The target is a PHP domain-containing protein from Chloroflexota.

Target sequence: MAGGLVLDLHVHTTAGSADASLRAAVLGGAARAAGLHGVLVTEHFRRWTEWEVRAVAEAQGILVIPAREWSTPLGHVLAIGLSAEDPGLRDIERLRRAADEEGALLVAAHPFRYFFDPPRPGLHPVTWRTEDPEEAATLPLFRYVDAVEVANGNCTARENAFAAAVAAVLGLPGTGGSDAHYADDLGRQVSLLPHGVHDPATLIEAIRCGAVRVLAGRDLGQFTTHPSGSSIEEVRPPLL

Starting binder sequence: MDLTPQEQSDALEDLLEDAGIDPLDPNADPNNPEAKRKIKEFFKRLGLKTKKDFKKKFKPQAKKYGPVILKFLK

The predicted pose of the binder on its target:
Amino acid sequence: MAGGLVLDLHVHTTAGSADASLRAAVLGGAARAAGLHGVLVTEHFRRWTEWEVRAVAEAQGILVIPAREWSTPLGHVLAIGLSAEDPGLRDIERLRRAADEEGALLVAAHPFRYFFDPPRPGLHPVTWRTEDPEEAATLPLFRYVDAVEVANGNCTARENAFAAAVAAVLGLPGTGGSDAHYADDLGRQVSLLPHGVHDPATLIEAIRCGAVRVLAGRDLGQFTTHPSGSSIEEVRPPLL
Amino acid sequence: MDLTPQEQSDALEDLLEDAGIDPLDPNADPNNPEAKRKIKEFFKRLGLKTKKDFKKKFKPQAKKYGPVILKFLK
């Protein structure tokens, strides 16, 4: 199939995220309705087992790749290809070390969500502000990640554009995902991946090689060029 | 400074993760001292002195998260 795979690289379900209402049982139908070939499941509190992934993928006819979203004092991090689930991995240094040991990839999730809002306790770990991507690139979080989520469905356009600018300063690849918690959220932000991506290892390779193209969501083929070398071709999500 | 429902969910999920509280685990120990400390620090940071203050500050999401979080307060 020309044009590659349309994946949502940041999805929560009731199977591992208490704040979600999207049930795994309806994931395939919701993903197809959103024009997706598959999803990266990034639960807050567990990673889906290979058995769970296979069961959903086979029963519902979509690609499912397991991952996890870790909360750390420096921010949220998606871990792709990490099997370790020790609660101590909420320490970013331990998370980075575990990722290195397993060849996993860490993504800074929505790193600038709420960043330009007035300070509100518990919403963002950083207490100072800048409009300069070069200054923001010095934030400690970025020393520990391999990629930056430059499009998140729960971020404003300003927050996403700033993440893309910081990723460009860092020379890191970008990803896009909806951060869906409801079925209607799926596909708000997506990534275009090469054919052949089907599991954590192949996804990691695509991200590291800069083969991910971040799309501006499912709205009728609008696309955003990622500054760090990702490009957008005129690829439209499937319609039904 | 009022939080939207989504901002409330984000803040309370972060608290639970920071405290090591899995809201999907029915066997969570409400006497876990680290979890209690994290919950108390959160309340102090936000100036919440009572359970009622918490419920007002986080309405409507306190209905969903309050039962899990408030177990860790005496």
């Amino acid at each position: 199939m020309a044009g590659g795979l349309v994946l949502d690289l940041h999805v929560h379900t009731t199977a591992g995220s208490a704040d979600a209402s999207l049930r795994a049982a309806v994931l395939g139908g919701a993903a197809r309705a959103a024009g997706l070939h598959g999803v990266l499941v990034t639960e807050h509190f567990r990673r889906w087992t290979e058995w769970e992934v296979r069961a959903v993928a086979e029963a519902q006819g979509i690609l499912v790749i397991p991952a996890r979203e870790w909360s750390t004092p420096l921010g949220h991090v998606l871990a792709i290809g990490l099997s370790a689930e020790d609660p101590g991995l909420r320490d970013i240094e331990r998370l980075r070390r575990a990722a290195d040991e397993e060849g996993a990839l860490l993504v800074a999730a929505h790193p600038f969500r709420y960043f330009f809002d007035p300070p509100r306790p518990g919403l963002h770990p950083v207490t100072w502000r800048t409009e300069d991507p070069e200054e923001a690139a010095t934030l400690p979080l970025f020393r520990y990640v391999d990629a930056v989520e430059v499009a998140n469905g729960n971020c404003t356009a300003r927050e996403n554009a700033f993440a893309a600018a910081v990723a460009a300063v860092l020379g890191l690849p970008g990803t896009g995902g909806s951060d869906a918690h409801y079925a209607d959220d799926l596909g708000r932000q997506v990534s275009l991946l090469p054919h052949g991506v089907h599991d954590p290892a192949t996804l990691i390779e695509a991200i590291r090689c800069g083969a991910v193209r971040v799309l501006a969501g499912r709205d009728l083929g609008q696309f955003t060029t990622h500054p760090s070398g990702s490009s957008i071709e005129e690829v439209r999500p499937p319609l039904l | 400074m009022d939080l939207t429902p989504q901002e409330q969910s984000d803040a309370l999920e972060d608290l639970l993760e920071d405290a090591g509280i899995d809201p999907l685990d029915p066997n969570a120990d409400p006497n876990n001292p680290e979890a209690k400390r994290k919950i108390k620090e959160f309340f102090k940071r936000l100036g919440l002195k009572t359970k009622k203050d918490f419920k007002k500050k986080f309405k409507p999401q306190a209905k969903k998260y309050g039962p899990v979080i408030l177990k860790f307060l005496k």

Nothing here is measured experimentally; all structures and binding effects are computational predictions.

## Step 1: D18Y

For this binder, D18Y is predicted to be binding-neutral. Asp18, in the first helix, only grazes target Arg90, while tyrosine rests against target Pro73. Nearby hydrogen bonds are both gained and lost, which may even out. The starting design remains the incumbent.

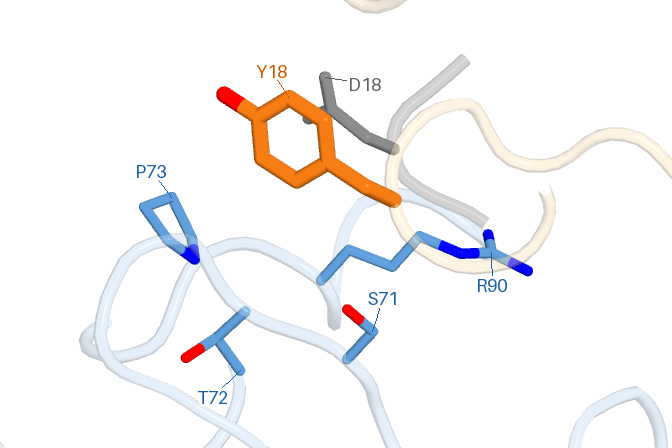
D18Y near target Pro73 and Arg90, with the old side chain gray, the new one orange and target residues blue. Only one of the repeated predictions is pictured each time, with dashes for its possible hydrogen bonds; a bond that most other predictions lack is treated as absent in the text.

## Step 2: L3M

With L3M, predicted affinity stays about where it was. Leu3, in the N-terminal loop, lies against target Arg120 and Leu123. Methionine, similarly hydrophobic, keeps only the Leu123 contact, apparently at little cost. It is not kept.

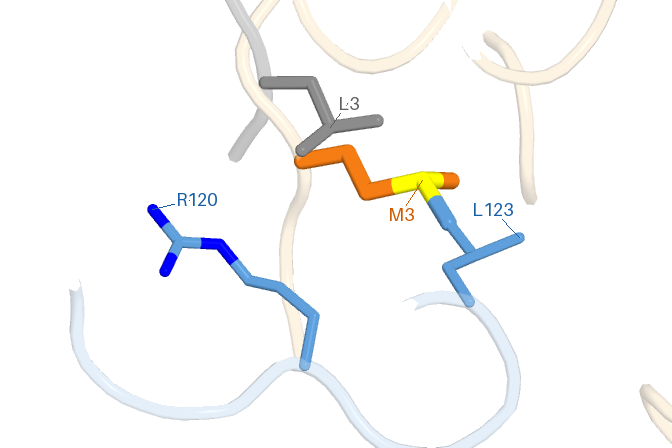
L3M beside target Arg120 and Leu123.

## Step 3: D10M and E13L

With D10M and E13L together, predicted binding goes down, and the complex cannot be modelled reliably. In the incumbent's first helix, Asp10 forms a salt bridge with target Arg113 and a hydrogen bond to target Tyr114, while Glu13 hydrogen-bonds to the backbone of target Asp19. Hydrophobic side chains cannot replace those bonds, so either substitution could be responsible.

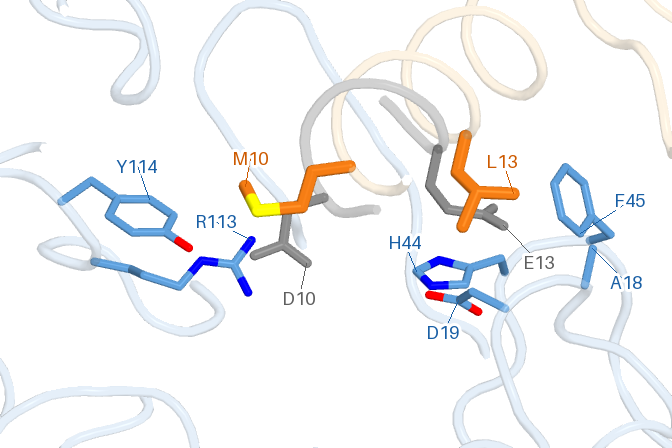
D10M and E13L near target Asp19, His44, Arg113 and Tyr114.

## Step 4: D10W and L24V

D10W with L24V is predicted to hinder binding, and no dependable pose emerges. Tryptophan puts a bulky, uncharged ring where Asp10 pairs with target Arg113. Valine shortens Leu24, a loop residue touching target Gly16. The lost charge pair is a plausible cause, but the effects cannot be separated.

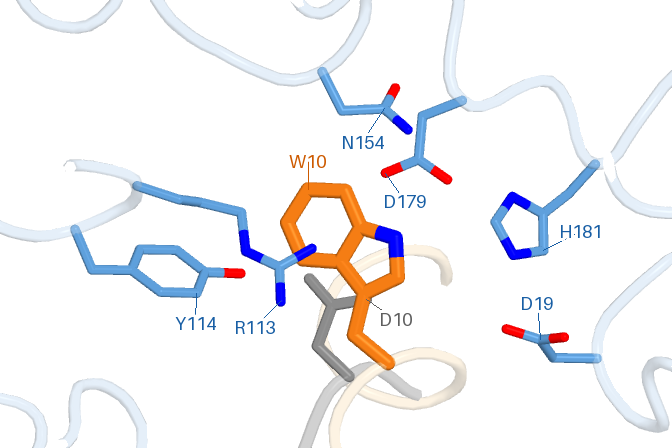
D10W near target Asp19, Arg113, Tyr114 and Asn154.

## Step 5: E7D and L24W

With E7D and L24W, predicted affinity falls and the binder's placement becomes uncertain. Glu7, in the first helix, lies against target Tyr114 and Leu123 and forms a salt bridge with target Arg120. Aspartate may be too short for that role, or tryptophan too large beside target Gly16.

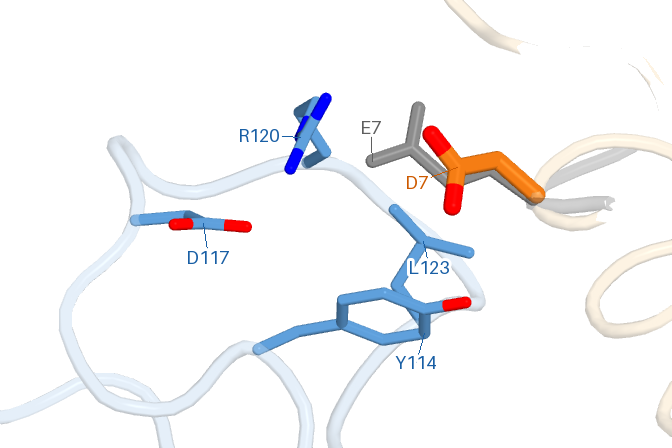
E7D, laid onto the earlier design's pose, near target Tyr114, Asp117, Arg120 and Leu123.

## Step 6: D14R

What happens to predicted binding with D14R is that it goes down, leaving no trustworthy pose. Asp14, in the first helix, touches and hydrogen-bonds to target His76. This substitution stands alone, so the loss belongs to it. A long, positive side chain probably cannot replace a compact hydrogen-bond acceptor here.

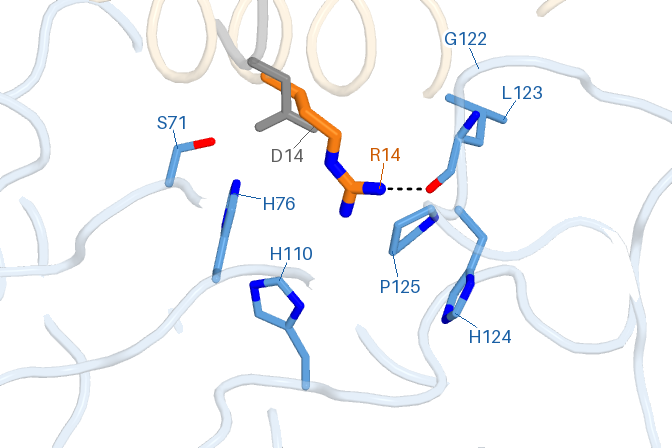
D14R near target Ser71, His76 and His110.

## Step 7: D2V and L16E

For this binder, D2V with L16E is predicted to hinder binding, and the pose is unresolved. Asp2, in the N-terminal loop, only brushes target Arg120, as helical Leu16 does target Phe45. Such faint contacts explain little, though a charge beside the Phe45 ring could be unfavorable.

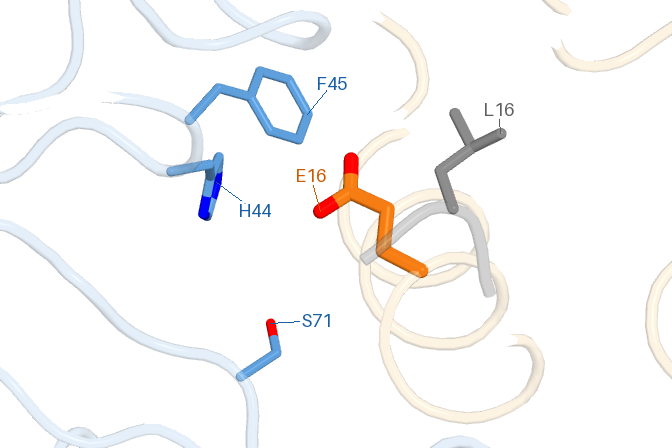
L16E near target His44, Phe45 and Ser71.

## Step 8: L3E and L16M

With L3E and L16M, predicted affinity hardly moves. Glu3 keeps leucine's contacts with target Arg120 and Leu123 and adds Pro119, while Met16 still just skims target Phe45. Binder Glu7 loses its salt bridge to target Arg120 but gains contacts with target Pro119 and His124. This end of the interface seems able to rearrange. The incumbent stays.

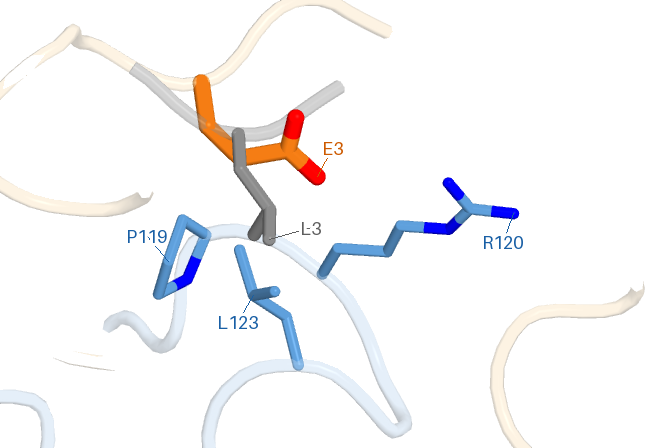
L3E beside target Pro119, Arg120 and Leu123.

## Step 9: E13N and L24F

With E13N and L24F, predicted binding goes up sharply. Glu13 holds a negative charge close to target Asp19. Neutral asparagine removes that repulsion, hydrogen-bonds to target Asp19 and His44, and touches target Phe45. Where Leu24 reaches only target Gly16, phenylalanine spreads across the target loop from Ala15 to Ala18 and meets Phe45.

Better charge matching and broader packing could both contribute, and neither is tested alone. The pair goes into the new incumbent.

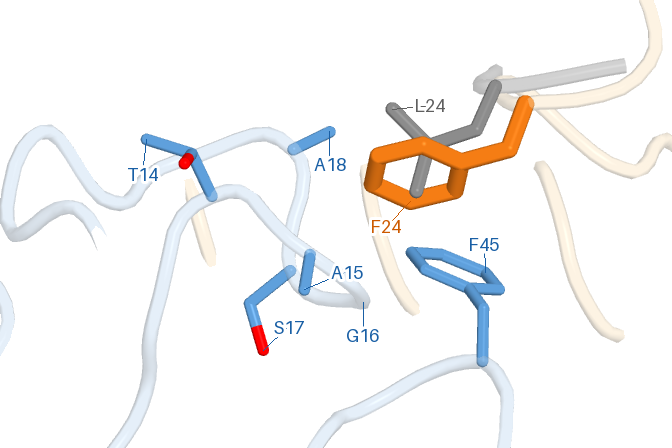
L24F against target Ala15, Gly16, Ser17, Ala18 and Phe45.

## Step 10: E7R and D18A

E7R with D18A is predicted to hinder binding severely. In the incumbent, Glu7 and Asp18 form salt bridges with target Arg120 and Arg90, respectively. Arg7 keeps only its packing against target Tyr114, and Ala18 makes no lasting contact. Losing both charge pairs is the likely explanation.

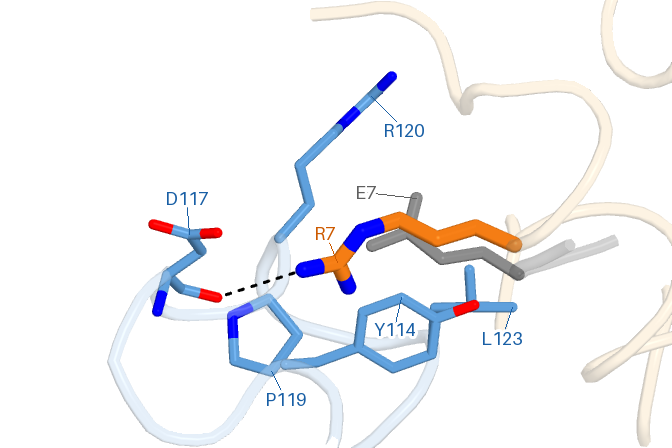
E7R near target Tyr114, Asp117 and Arg120.

## Step 11: D14Q and P33E

With D14Q and P33E, predicted affinity falls. Asp14 hydrogen-bonds to target Ser71 and His76, whereas the longer, neutral glutamine keeps only Ser71. Position 33, in the second helix, has no stable target contact either way. That points toward the lost His76 bond, consistent with D14R, though an indirect effect of P33E remains possible.

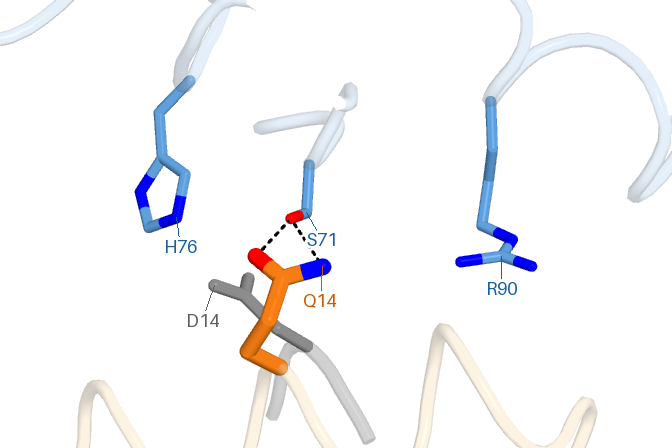
D14Q near target Ser71, His76 and Arg90.

## Step 12: I21V and K64A

Predicted binding goes up with I21V and K64A. Loop position 21 grazes target Phe45 before and after. Lys64, in the fourth helix, hydrogen-bonds to the backbone of target Asp19, while alanine merely brushes target Ala18.

These contacts do not explain the gain. Trimming the side chains may let the binder settle differently, since binder Ser9 now hydrogen-bonds to target Asp19 and binder Asp18 rests against target Arg90. Both substitutions are carried forward.

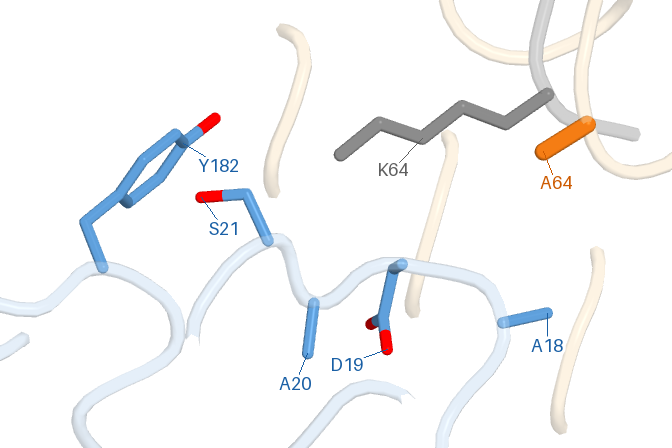
K64A near target Ala18, Asp19 and Tyr182.

## Step 13: E17F

For this binder, E17F is predicted to help binding. Glu17, in the first helix, lies against target Phe45 and Ser71. Phenylalanine gives up a hydrogen bond to the Ser71 backbone but keeps both packing contacts and adds packing against target His44, Trp70 and Arg90. Its backbone still hydrogen-bonds to Arg90.

This aromatic-rich site probably suits a nonpolar ring better than a carboxylate, which is costly to take out of water. E17F joins the incumbent.

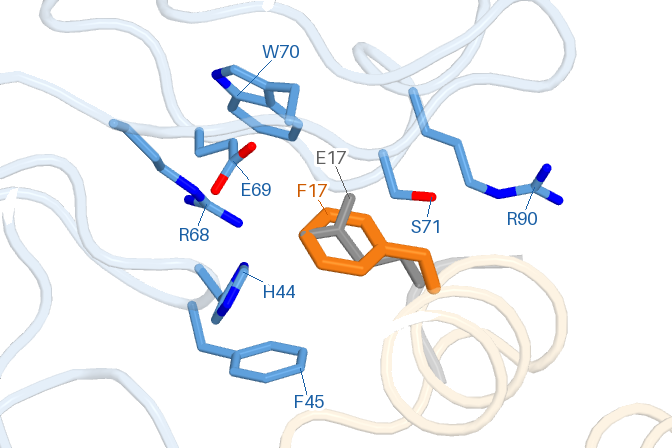
E17F among target His44, Phe45, Trp70, Ser71 and Arg90.

## Step 14: D10N and F17Y

With D10N and F17Y, predicted affinity falls steeply. Asn10 loses aspartate's salt bridge to target Arg113 and hydrogen bond to target Tyr114. Tyr17 keeps the ring's packing and adds hydrogen bonds to target Arg68 and the backbones of His44 and Glu69.

The contacts make D10N the stronger suspect, in line with the other position 10 variants, but burying tyrosine's hydroxyl could also carry a cost.

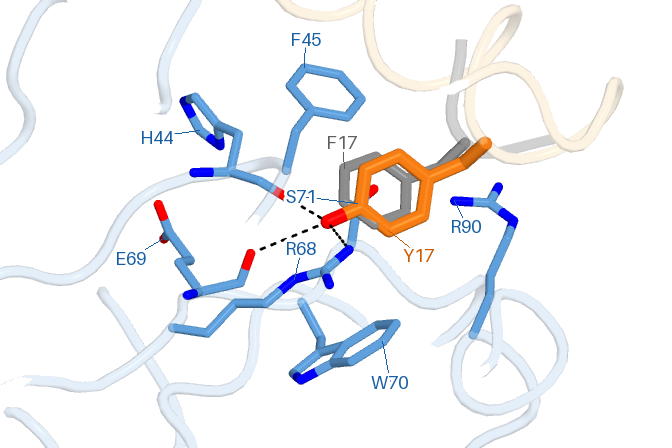
F17Y among target His44, Phe45, Arg68, Glu69 and Trp70.

## Step 15: F17T and Y65R

With F17T and Y65R, predicted binding drops a long way, and no credible pose remains. Threonine is too small to reproduce Phe17's packing. Arginine replaces Tyr65, a fourth-helix residue that covers target Ala18 and Asp19 and hydrogen-bonds to the latter. Losing either ring could account for the result.

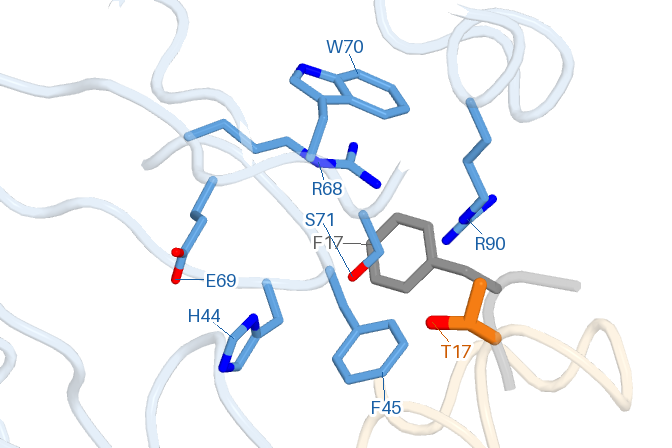
F17T near target His44, Phe45, Trp70 and Ser71.

## Step 16: E7L and D18Y

E7L with D18Y is predicted to hinder binding badly, with the binder's position left in doubt. As in step 10, the acids pairing with target Arg120 and Arg90 are both removed. D18Y alone is neutral in step 1, but Asp18 has no salt bridge in that design, so the earlier tolerance need not carry over.

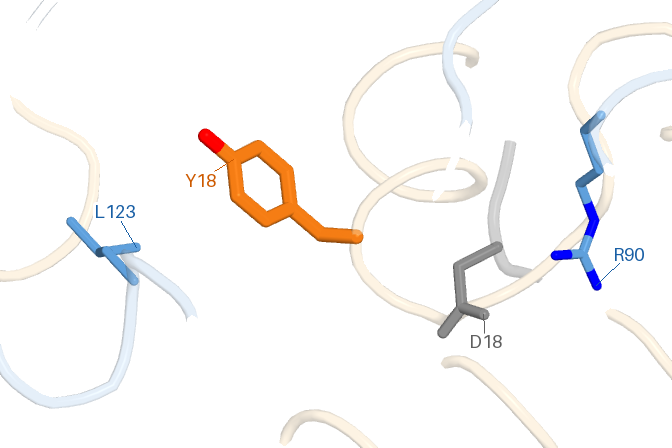
D18Y, laid onto the earlier design's pose, near target Arg90 and Leu123.

## Step 17: L3W and A64V

With L3W and A64V, predicted affinity falls. Trp3 keeps leucine's contact with target Leu123 but loses Arg120, while Val64 sits more closely against target Ala18. Binder Gln6 also loses its contacts with target Arg113, Tyr114 and Asn154. Extra bulk at either site may shift the first helix. Neither substitution is kept.

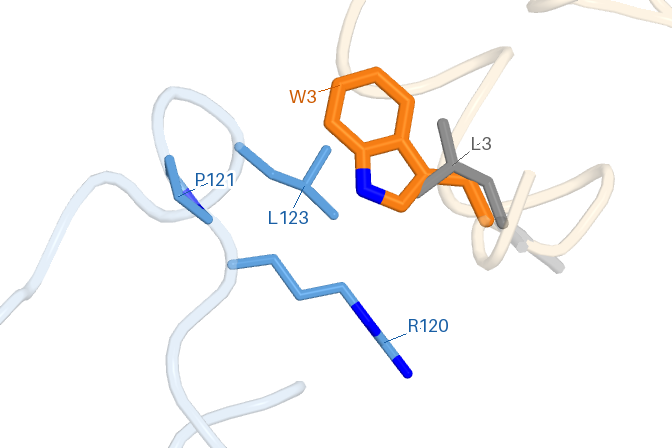
L3W near target Arg120, Pro121 and Leu123.

## The resulting binder

The best design is the incumbent from step 13, carrying E13N, E17F, I21V, L24F and K64A. It is predicted to bind far better than the start, with a confidently modelled interface.

Final sequence: MDLTPQEQSDALNDLLFDAGVDPFDPNADPNNPEAKRKIKEFFKRLGLKTKKDFKKKFKPQAKAYGPVILKFLK

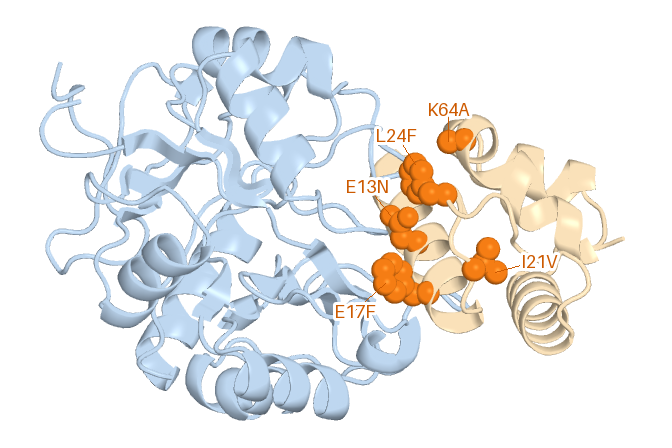
The final complex, with the target pale blue, the binder pale orange and side chains that differ from the start shown as orange spheres.

## What this target wants

The predictions favor a first helix that combines aromatic packing with well-placed polar groups. Binder Phe17, the one gain isolated by a single substitution, fits among target His44, Phe45 and Trp70. Binder Phe24 covers the target's Ala15 to Ala18 loop, and binder Tyr65 lies over target Ala18 and Asp19. Beside that Asp19, the favored design has neutral, hydrogen-bonding asparagine at position 13.

The predictions also favor keeping the binder's other interface acids: Asp10 for target Arg113 and Tyr114, Asp14 for target Ser71 and His76, and Glu7 and Asp18 for target Arg120 and Arg90. Most of that evidence comes from paired substitutions, so individual contributions are uncertain.

Binder position 3 tolerates leucine, methionine or glutamate in the starting design. The changes to avoid, on these predictions, are replacing Asp10 or Asp14, removing the acids at 7 and 18 together, losing the rings at 17 and 65 together, and adding bulk at both 3 and 64.